# A minibinder against a gamma carbonic anhydrase family protein

The target was a gamma carbonic anhydrase family protein from Herbaspirillum.

Target sequence: MTITSKAYSKPRQPGSDEQATVAKNATICGDVQLDPSCRVLARAVLRGEGARVVIGAGTTVQSDTVLHADPGFPLHVERNVTIGHGAILVGCTIREGTQVGMQTVIETGVVVGRNCVITPGAYLKKGRVFPDNSLIVGAPAQVMRTLKPAPAVHHPQTAAAHPPRGLEAALC

Starting binder: PDFRRYKRYFKEIFKDMFKQLDYLRKQFDPNDPEDMKIFMKIMKEYVKFMEREIRRFIFRKRRQ

Here is the predicted structure of the unmutated complex.
């Protein structure tokens, strides 16, 4: 049976493969909207059943993640977010530029502001709202301090994706 | 054998952690004692996370 689901994003750009890069073994079901420039890595599970899941431009959903929208609680990940390996996000909003540390759990109704950093293994309790530029740490998570906004031209992900020659493994 | 799979997993963890730490360290003034206090707390959280992951893989060995 052919599914008329709206799981896929807008009409394709010119070029046959301009849709989001989605690993073959990732699972996408229900109402999921992926920006063409986002990436969904191996074994990630995106479930837009009961509510929509929206993944913005430039966002990477790393391996083994689970992104689940509950009825009444859409899951919205804005542009240029990194959802770390093994993270579990349920019905939450992650604003632009935030880094979600690996193995983080984010419960329903949470709103994480722009340009936050969530350290690995954090647990963000249901309904919490974290301000922009927050360093979010621990289980249960707390705001440790306010971060200085990232420079507009300097991307936090540059070292991971394509480190400059002078900056390659020598600084990592 | 199965150690190679664990090695790859921890390599990815270290890579992500170092990337995040590199970004964070630039947010702190090493000459400000209060900044260093906070940074050290963050480092402790990273160490605790790594301990958990190591225990999970070492003590969650295959049953065979």
């Amino acid at each position: 049976m052919t599914i008329t689901s709206k799981a896929y994003s807008k009409p394709r750009q010119p070029g046959s493969d301009e849709q989001a890069t989605v690993a073959k073994n990732a699972t996408i079901c229900g109402d999921v909207q992926l920006d063409p420039s986002c990436r969904v890595l191996a074994r990630a599970v995106l479930r837009g059943e009961g509510a929509r899941v929206v993944i913005g431009a430039g966002t990477t959903v790393q391996s083994d993640t689970v992104l689940h929208a509950d009825p009444g609680f859409p899951l919205h990940v804005e542009r240029n977010v990194t959802i770390g390996h093994g993270a579990i996000l349920v019905g939450c909003t992650i604003r632009e530029g935030t880094q979600v540390g690996m193995q983080t759990v984010i419960e329903t109704g949470v709103v994480v502001g722009r340009n936050c950093v969530i350290t690995p293994g954090a647990y963000l309790k249901k309904g919490r709202v974290f301000p922009d530029n927050s360093l979010i740490v621990g289980a249960p998570a707390q705001v440790m301090r306010t971060l200085k906004p990232a420079p507009a031209v300097h991307h936090p992900q540059t070292a991971a994706a394509h480190p400059p020659r002078g900056l390659e493994a020598a600084l990592c | 054998p199965d150690f190679r799979r664990y090695k790859r997993y921890f390599k990815e963890i270290f890579k992500d952690m170092f990337k995040q730490l590199d970004y964070l360290r630039k947010q702190f003034d090493p000459n400000d004692p209060e900044d260093m206090k906070i940074f050290m707390k963050i480092m402790k959280e990273y160490v605790k996370f790594m301990e958990r992951e190591i225990r999970r893989f070492i003590f969650r060995k295959r049953r065979q």

All structures, and every verdict on whether a change helped, harmed or preserved binding, were computed rather than measured.

## Gln20→Phe

With Gln20→Phe, the binder's predicted affinity fell. In the first helix, Gln20 had rested against target Val117 and hydrogen-bonded to the backbone of Ile118. Phenylalanine kept Val117 and reached Thr119, but could not form that bond, and binder Tyr46 lost its own contact with Thr119. The ring may have crowded the site.

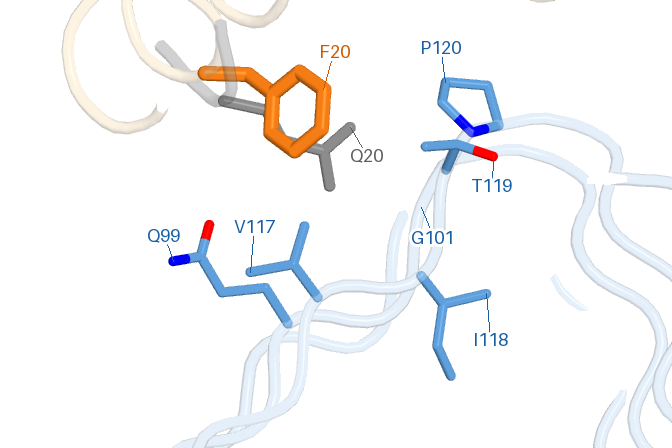
Gln20→Phe near target Val117, Ile118 and Thr119, with the old side chain gray, the new one orange and target residues blue. The close-ups each come from a single predicted structure, whose polar contacts are dashed; the text follows the consensus of the predictions, so the two can differ.

## Leu24→Tyr

For the binder carrying Leu24→Tyr, association was predicted to be strongly disfavored relative to the starting design. Leu24, one helical turn further on, had lain against target Val117 and Leu135. The mutant could not be placed with confidence, so its contacts were unknown. A larger, hydroxyl-bearing ring plausibly fitted this aliphatic patch poorly.

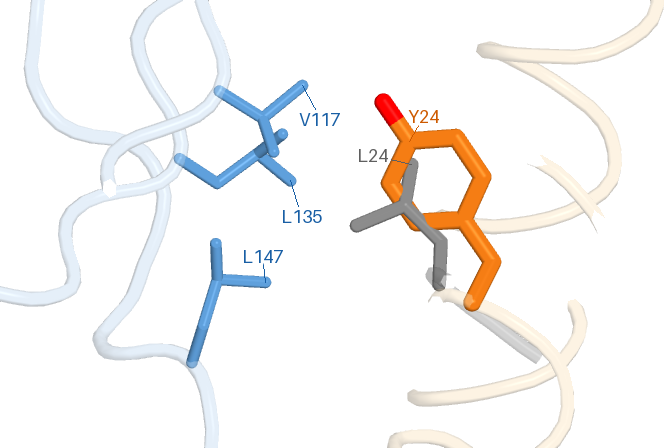
Leu24→Tyr with target Val117, Leu135 and Leu147.

## Lys19→Pro

When Lys19→Pro was introduced, the modelled complex was about as tight as before. Neither residue at this first-helix position touched the target consistently. Elsewhere, binder Gln20 lost its hydrogen bond to target Ile118, while binder Tyr23 gained one to the backbone of Lys148. Proline usually strains a helix, but no net cost appeared. The starting design remained the current lead.

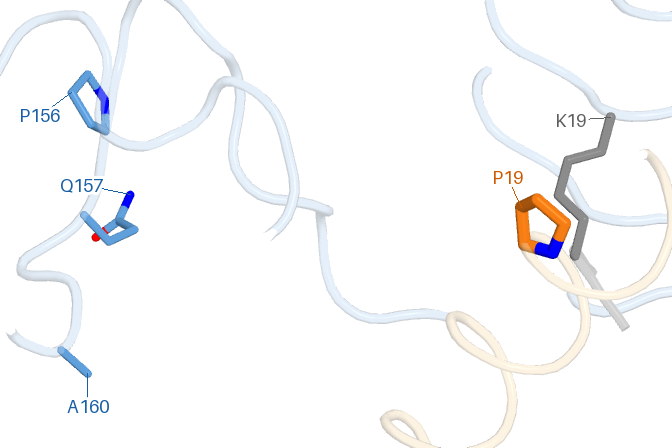
Lys19→Pro with target Pro156, Gln157 and Ala160.

## Ile13→Arg

Ile13→Arg raised the predicted affinity, and the mutant became the current lead. Isoleucine, in the first helix, had touched target Met102. Arginine formed a salt bridge with Asp64 and lay against His85, apparently outweighing the like charge of nearby Arg43. The binder also shifted, bringing its Phe14, Met17 and Gln20 against target Met102, Pro120 and Gln99, respectively, which may have contributed.

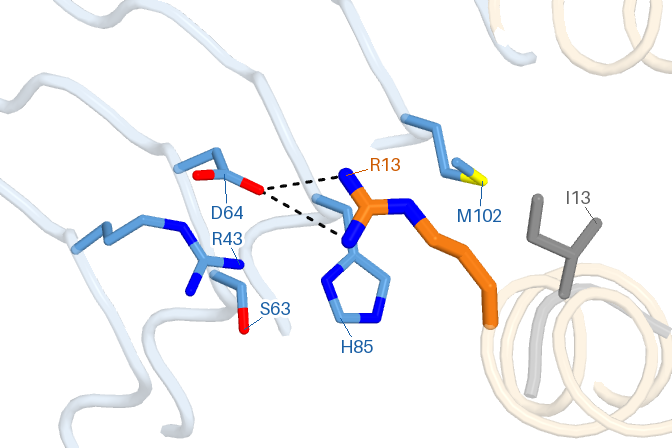
Ile13→Arg with target Arg43, Asp64, His85 and Met102, the old binder superposed on the new pose.

## Phe14→Leu

The Phe14→Leu mutant's computed association was less favorable than that of the current lead. Phenylalanine had reached target Met102 from the first helix, whereas the smaller leucine made no lasting target contact. Binder Met17 moved from Pro120 to Met102, suggesting that the ring had also supported the surrounding packing.

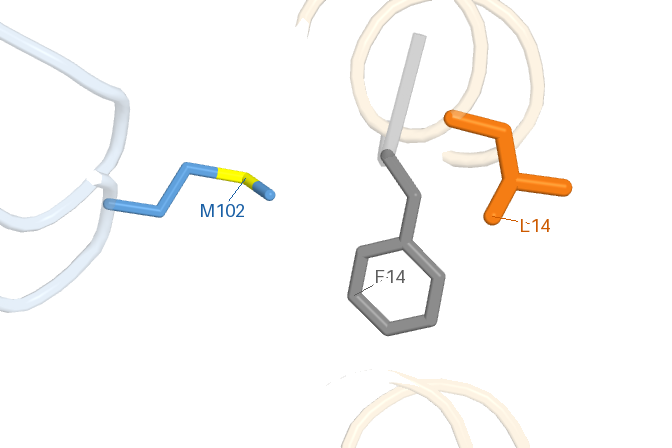
Phe14→Leu beside target Met102.

## Gln20→Tyr

Introducing Gln20→Tyr gave a much weaker predicted complex. Tyrosine preserved glutamine's contacts with target Gln99 and Val117, but lost the bond to the Ile118 backbone, and the binder shifted. As with phenylalanine, a rigid ring seemed ill suited to the space of a slender amide.

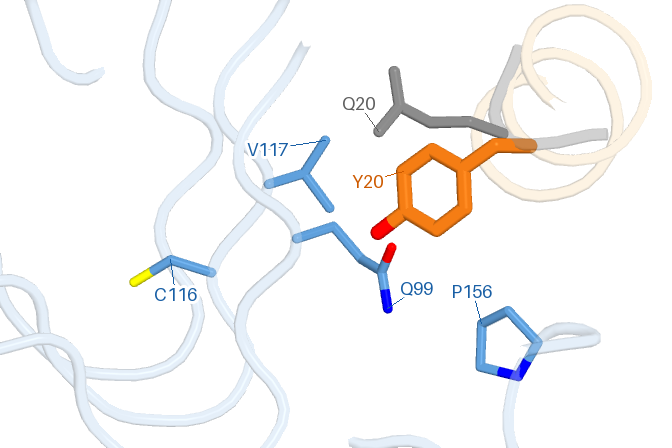
Gln20→Tyr with target Gln99 and Val117, the old binder superposed on the new pose.

## Phe28→Tyr

With Phe28→Tyr, the expected affinity dropped. Both rings, in the loop between the binder's helices, lay against target Arg145, and the only contact lost was between binder Gln20 and target Gln99. The contacts did not clearly explain the cost of the added hydroxyl.

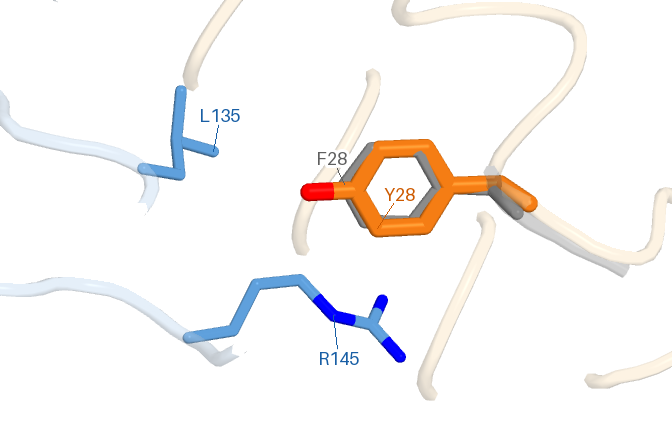
Phe28→Tyr with target Leu135 and Arg145.

## Met17→Phe

For the Met17→Phe mutant, predicted association was on par with the current lead. The first-helix ring retained methionine's contact with target Pro120 and added Met102, while the second helix lost contacts with target Met144 and Gln103. This nonpolar site appeared to accept either side chain, and methionine was kept.

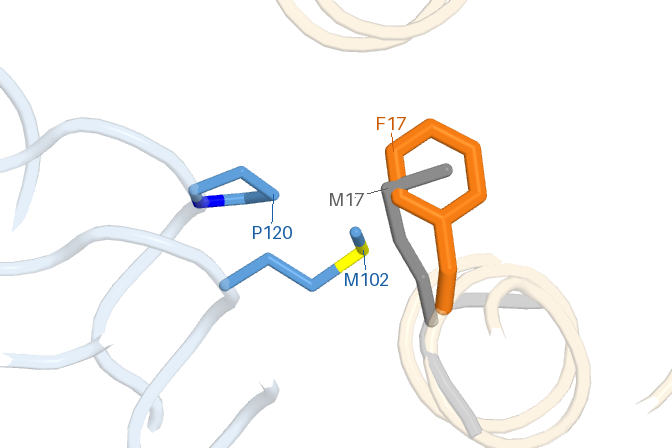
Met17→Phe with target Met102 and Pro120.

## Asp35→Tyr

When Asp35→Tyr was introduced, the computed complex was far weaker. Aspartate, in the second helix, had formed a salt bridge with target Arg145, whereas the uncharged tyrosine found no stable partner. Binder Met17, Tyr46 and Glu53 also lost contacts, so the ion pair may have helped seat the whole binder.

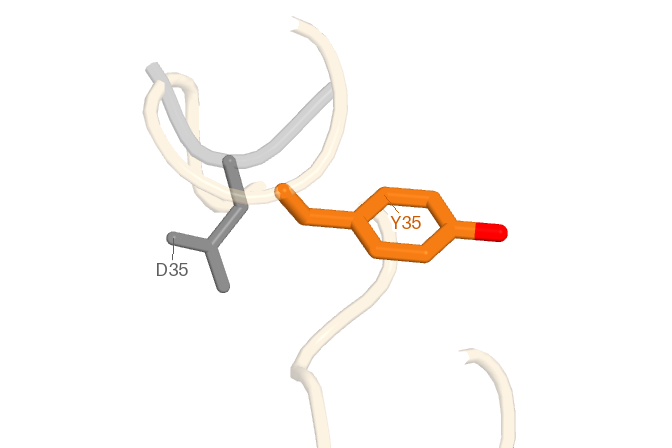
Close-up of Asp35→Tyr, the old binder superposed on the new pose, with no target residue near enough to draw.

## Gln20→Arg

Gln20→Arg lowered the predicted affinity. In a shifted pose, arginine gave up target Gln99, Val117 and Ile118, instead touching Thr82 and hydrogen-bonding to Gln62 and the Val100 backbone. All three replacements here were larger than glutamine and lost its bond to Ile118. Since the Lys19→Pro mutant had lost that bond without evident penalty, size may have mattered more.

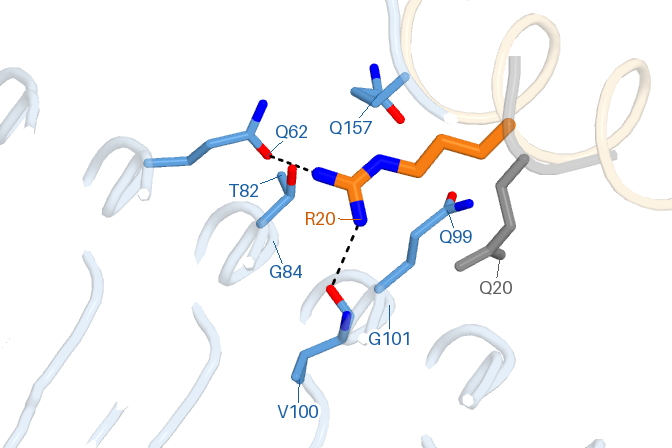
Gln20→Arg with target Gln62, Thr82, Gln99 and Val100.

## Gln27→Arg

For the binder carrying Gln27→Arg, modelled association was favored, and this mutant became the current lead, with Arg13 retained. At the end of the first helix, glutamine had touched target Leu147 and Lys148 and bonded to the latter's backbone. Arginine kept these interactions and extended along Pro149 and Ala150. It added hydrogen bonds to Asn133 and the Asn115 backbone, plus a main-chain bond with Lys148. Its length and multiple donors probably suited these loops, even without an acidic partner.

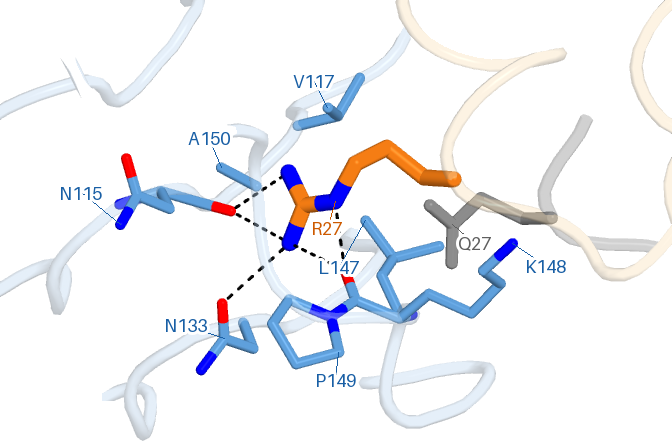
Gln27→Arg with target Asn115, Asn133 and Leu147 through Ala150.

## Lys7→Arg

Introducing Lys7→Arg made essentially no difference to the predicted strength of the complex. This first-helix position had no persistent target contact with either basic residue, and lysine stayed.

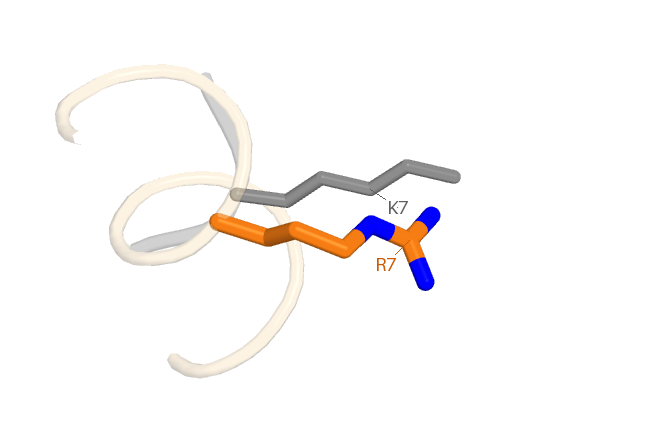
Close-up of Lys7→Arg, with no target residue near enough to draw.

## Phe28→Lys

With Phe28→Lys, the computed affinity declined. Phenylalanine had by now covered both Arg145 and Leu147 of the target, while lysine only grazed Lys148. A new salt bridge from binder Asp32 to Arg145 did not make up the difference. Together with the tyrosine result, this suggested a preference for a wholly nonpolar side chain.

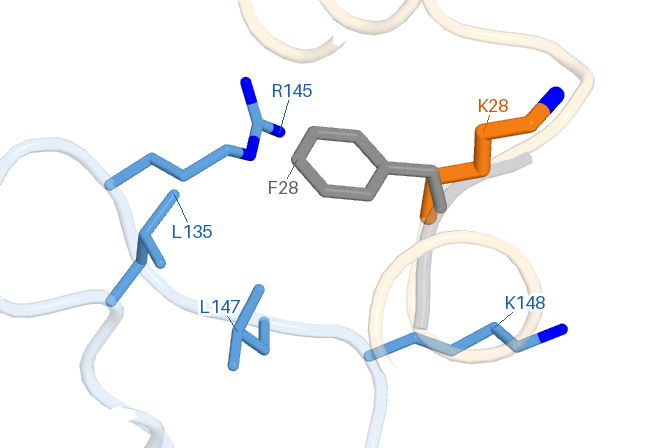
Phe28→Lys with target Arg145, Leu147 and Lys148.

## Pro1→Asn

The Pro1→Asn mutant was predicted to associate about as well as the current lead. Neither residue engaged the target consistently from the binder's amino terminus, and the replacement was not adopted.

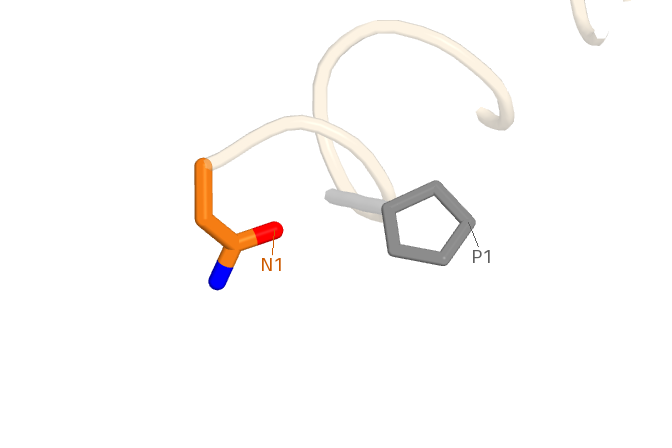
Close-up of Pro1→Asn, the old binder superposed on the new pose, with no target residue near enough to draw.

## Tyr46→His

When Tyr46→His was introduced, the modelled complex was about equally tight. Histidine, in the second helix, maintained tyrosine's contacts with target Thr119 and Pro120, although binder Met17 and Gln20 lost some packing. A smaller ring apparently sufficed, but with no gain, tyrosine was retained.

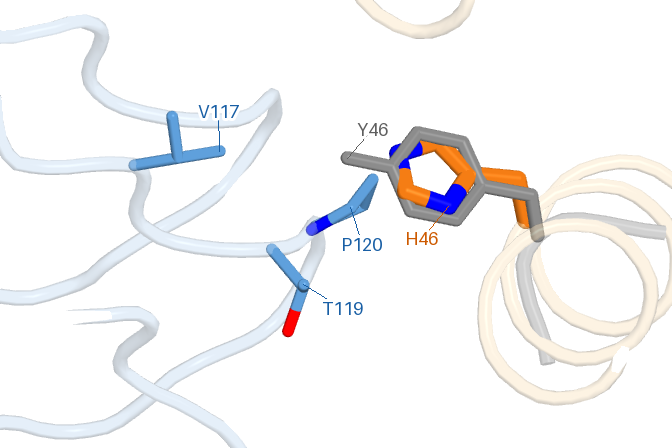
Tyr46→His with target Val117, Thr119 and Pro120.

## Glu53→Ile

Glu53→Ile left the expected affinity roughly where it was, and the current lead stood. Glutamate had hydrogen-bonded from the second helix to target Gln103, whereas isoleucine merely brushed Met102. That bond seemed to contribute little.

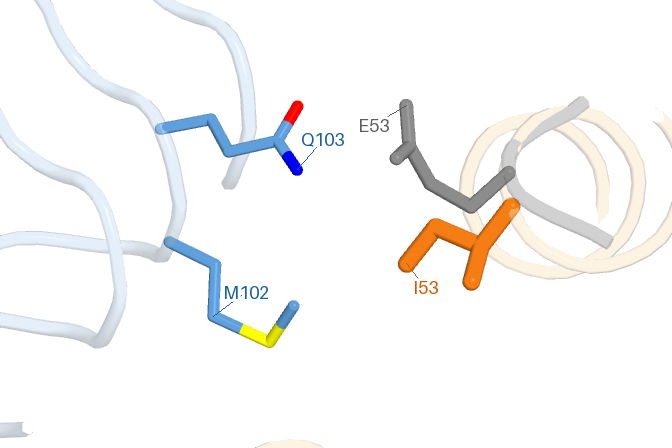
Glu53→Ile with target Met102 and Gln103.

## Arg13→Met

For the binder carrying Arg13→Met, association was predicted to be heavily disfavored. Methionine kept the contact with target Met102 but lost His85 and the salt bridge to Asp64, and binder Met17 and Gln20 lost packing as well. Like the original isoleucine, it offered only nonpolar contact, supporting the inference that arginine's charged tip mattered.

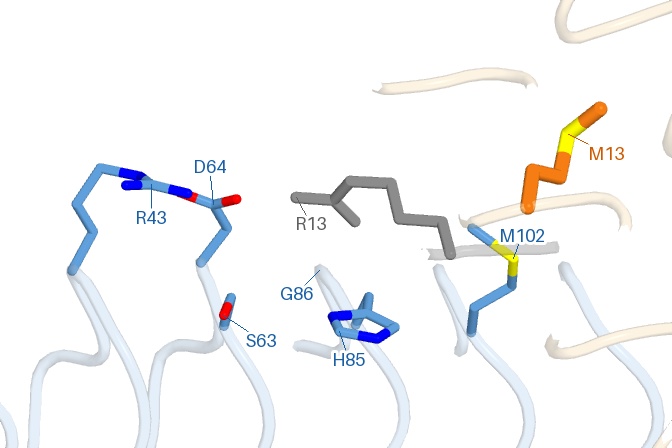
Arg13→Met with target Arg43, Asp64, His85 and Met102.

## Asp29→Glu

With Asp29→Glu, the predicted complex was neither clearly tighter nor weaker. Aspartate, in the binder's connecting loop, had only skimmed target Lys148, and the longer glutamate reached it to form a salt bridge. Packing lost by binder Met17, Gln20 and Ile38 may have offset the gain, and aspartate was kept.

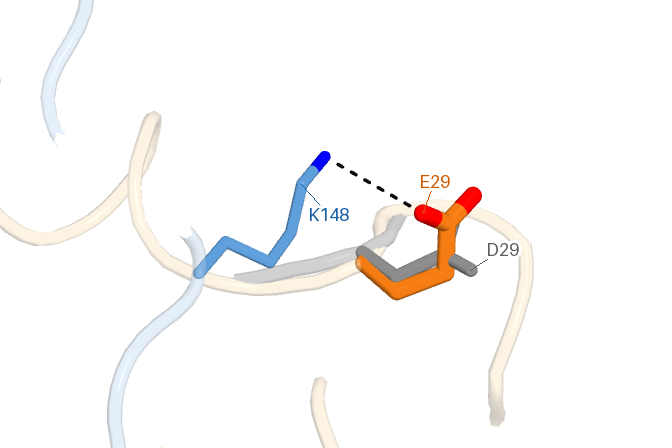
Asp29→Glu beside target Lys148.

## The resulting design and the target's preferences

The best design combined Ile13→Arg and Gln27→Arg. It was predicted to bind far better than the starting design, with a confidently modelled interface.

Final binder: PDFRRYKRYFKERFKDMFKQLDYLRKRFDPNDPEDMKIFMKIMKEYVKFMEREIRRFIFRKRRQ

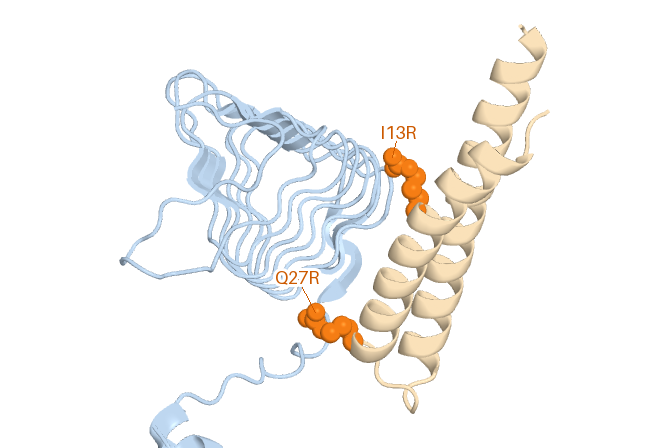
The final complex, with the target pale blue, the binder pale orange and side chains that differ from the start shown as orange spheres.

The predictions favored a largely nonpolar contact surface flanked by specific polar anchors. These were binder Arg13 against target Asp64 and His85, binder Arg27 along the loops bearing target Asn115, Asn133 and Lys148, and binder Asp35 paired with target Arg145.

Between the anchors, the models preferred the binder's leucine at 24, against target Val117, Leu135 and Leu147, its slim glutamine at 20, and its phenylalanines at 28 and 14, although Phe14 had no steady target contact in the final model. Near target Pro120, binder position 17 accepted methionine or phenylalanine, and 46 accepted tyrosine or histidine. Binder Tyr23, Ile38, Ile42 and Phe49 also packed against the target but were never varied. Replacements at 1, 7, 19, 29 and 53 made little difference.

The predictions argued against enlarging binder residues 20 or 24, shrinking 14, adding polarity at 28, or removing the charge at 13 or 35.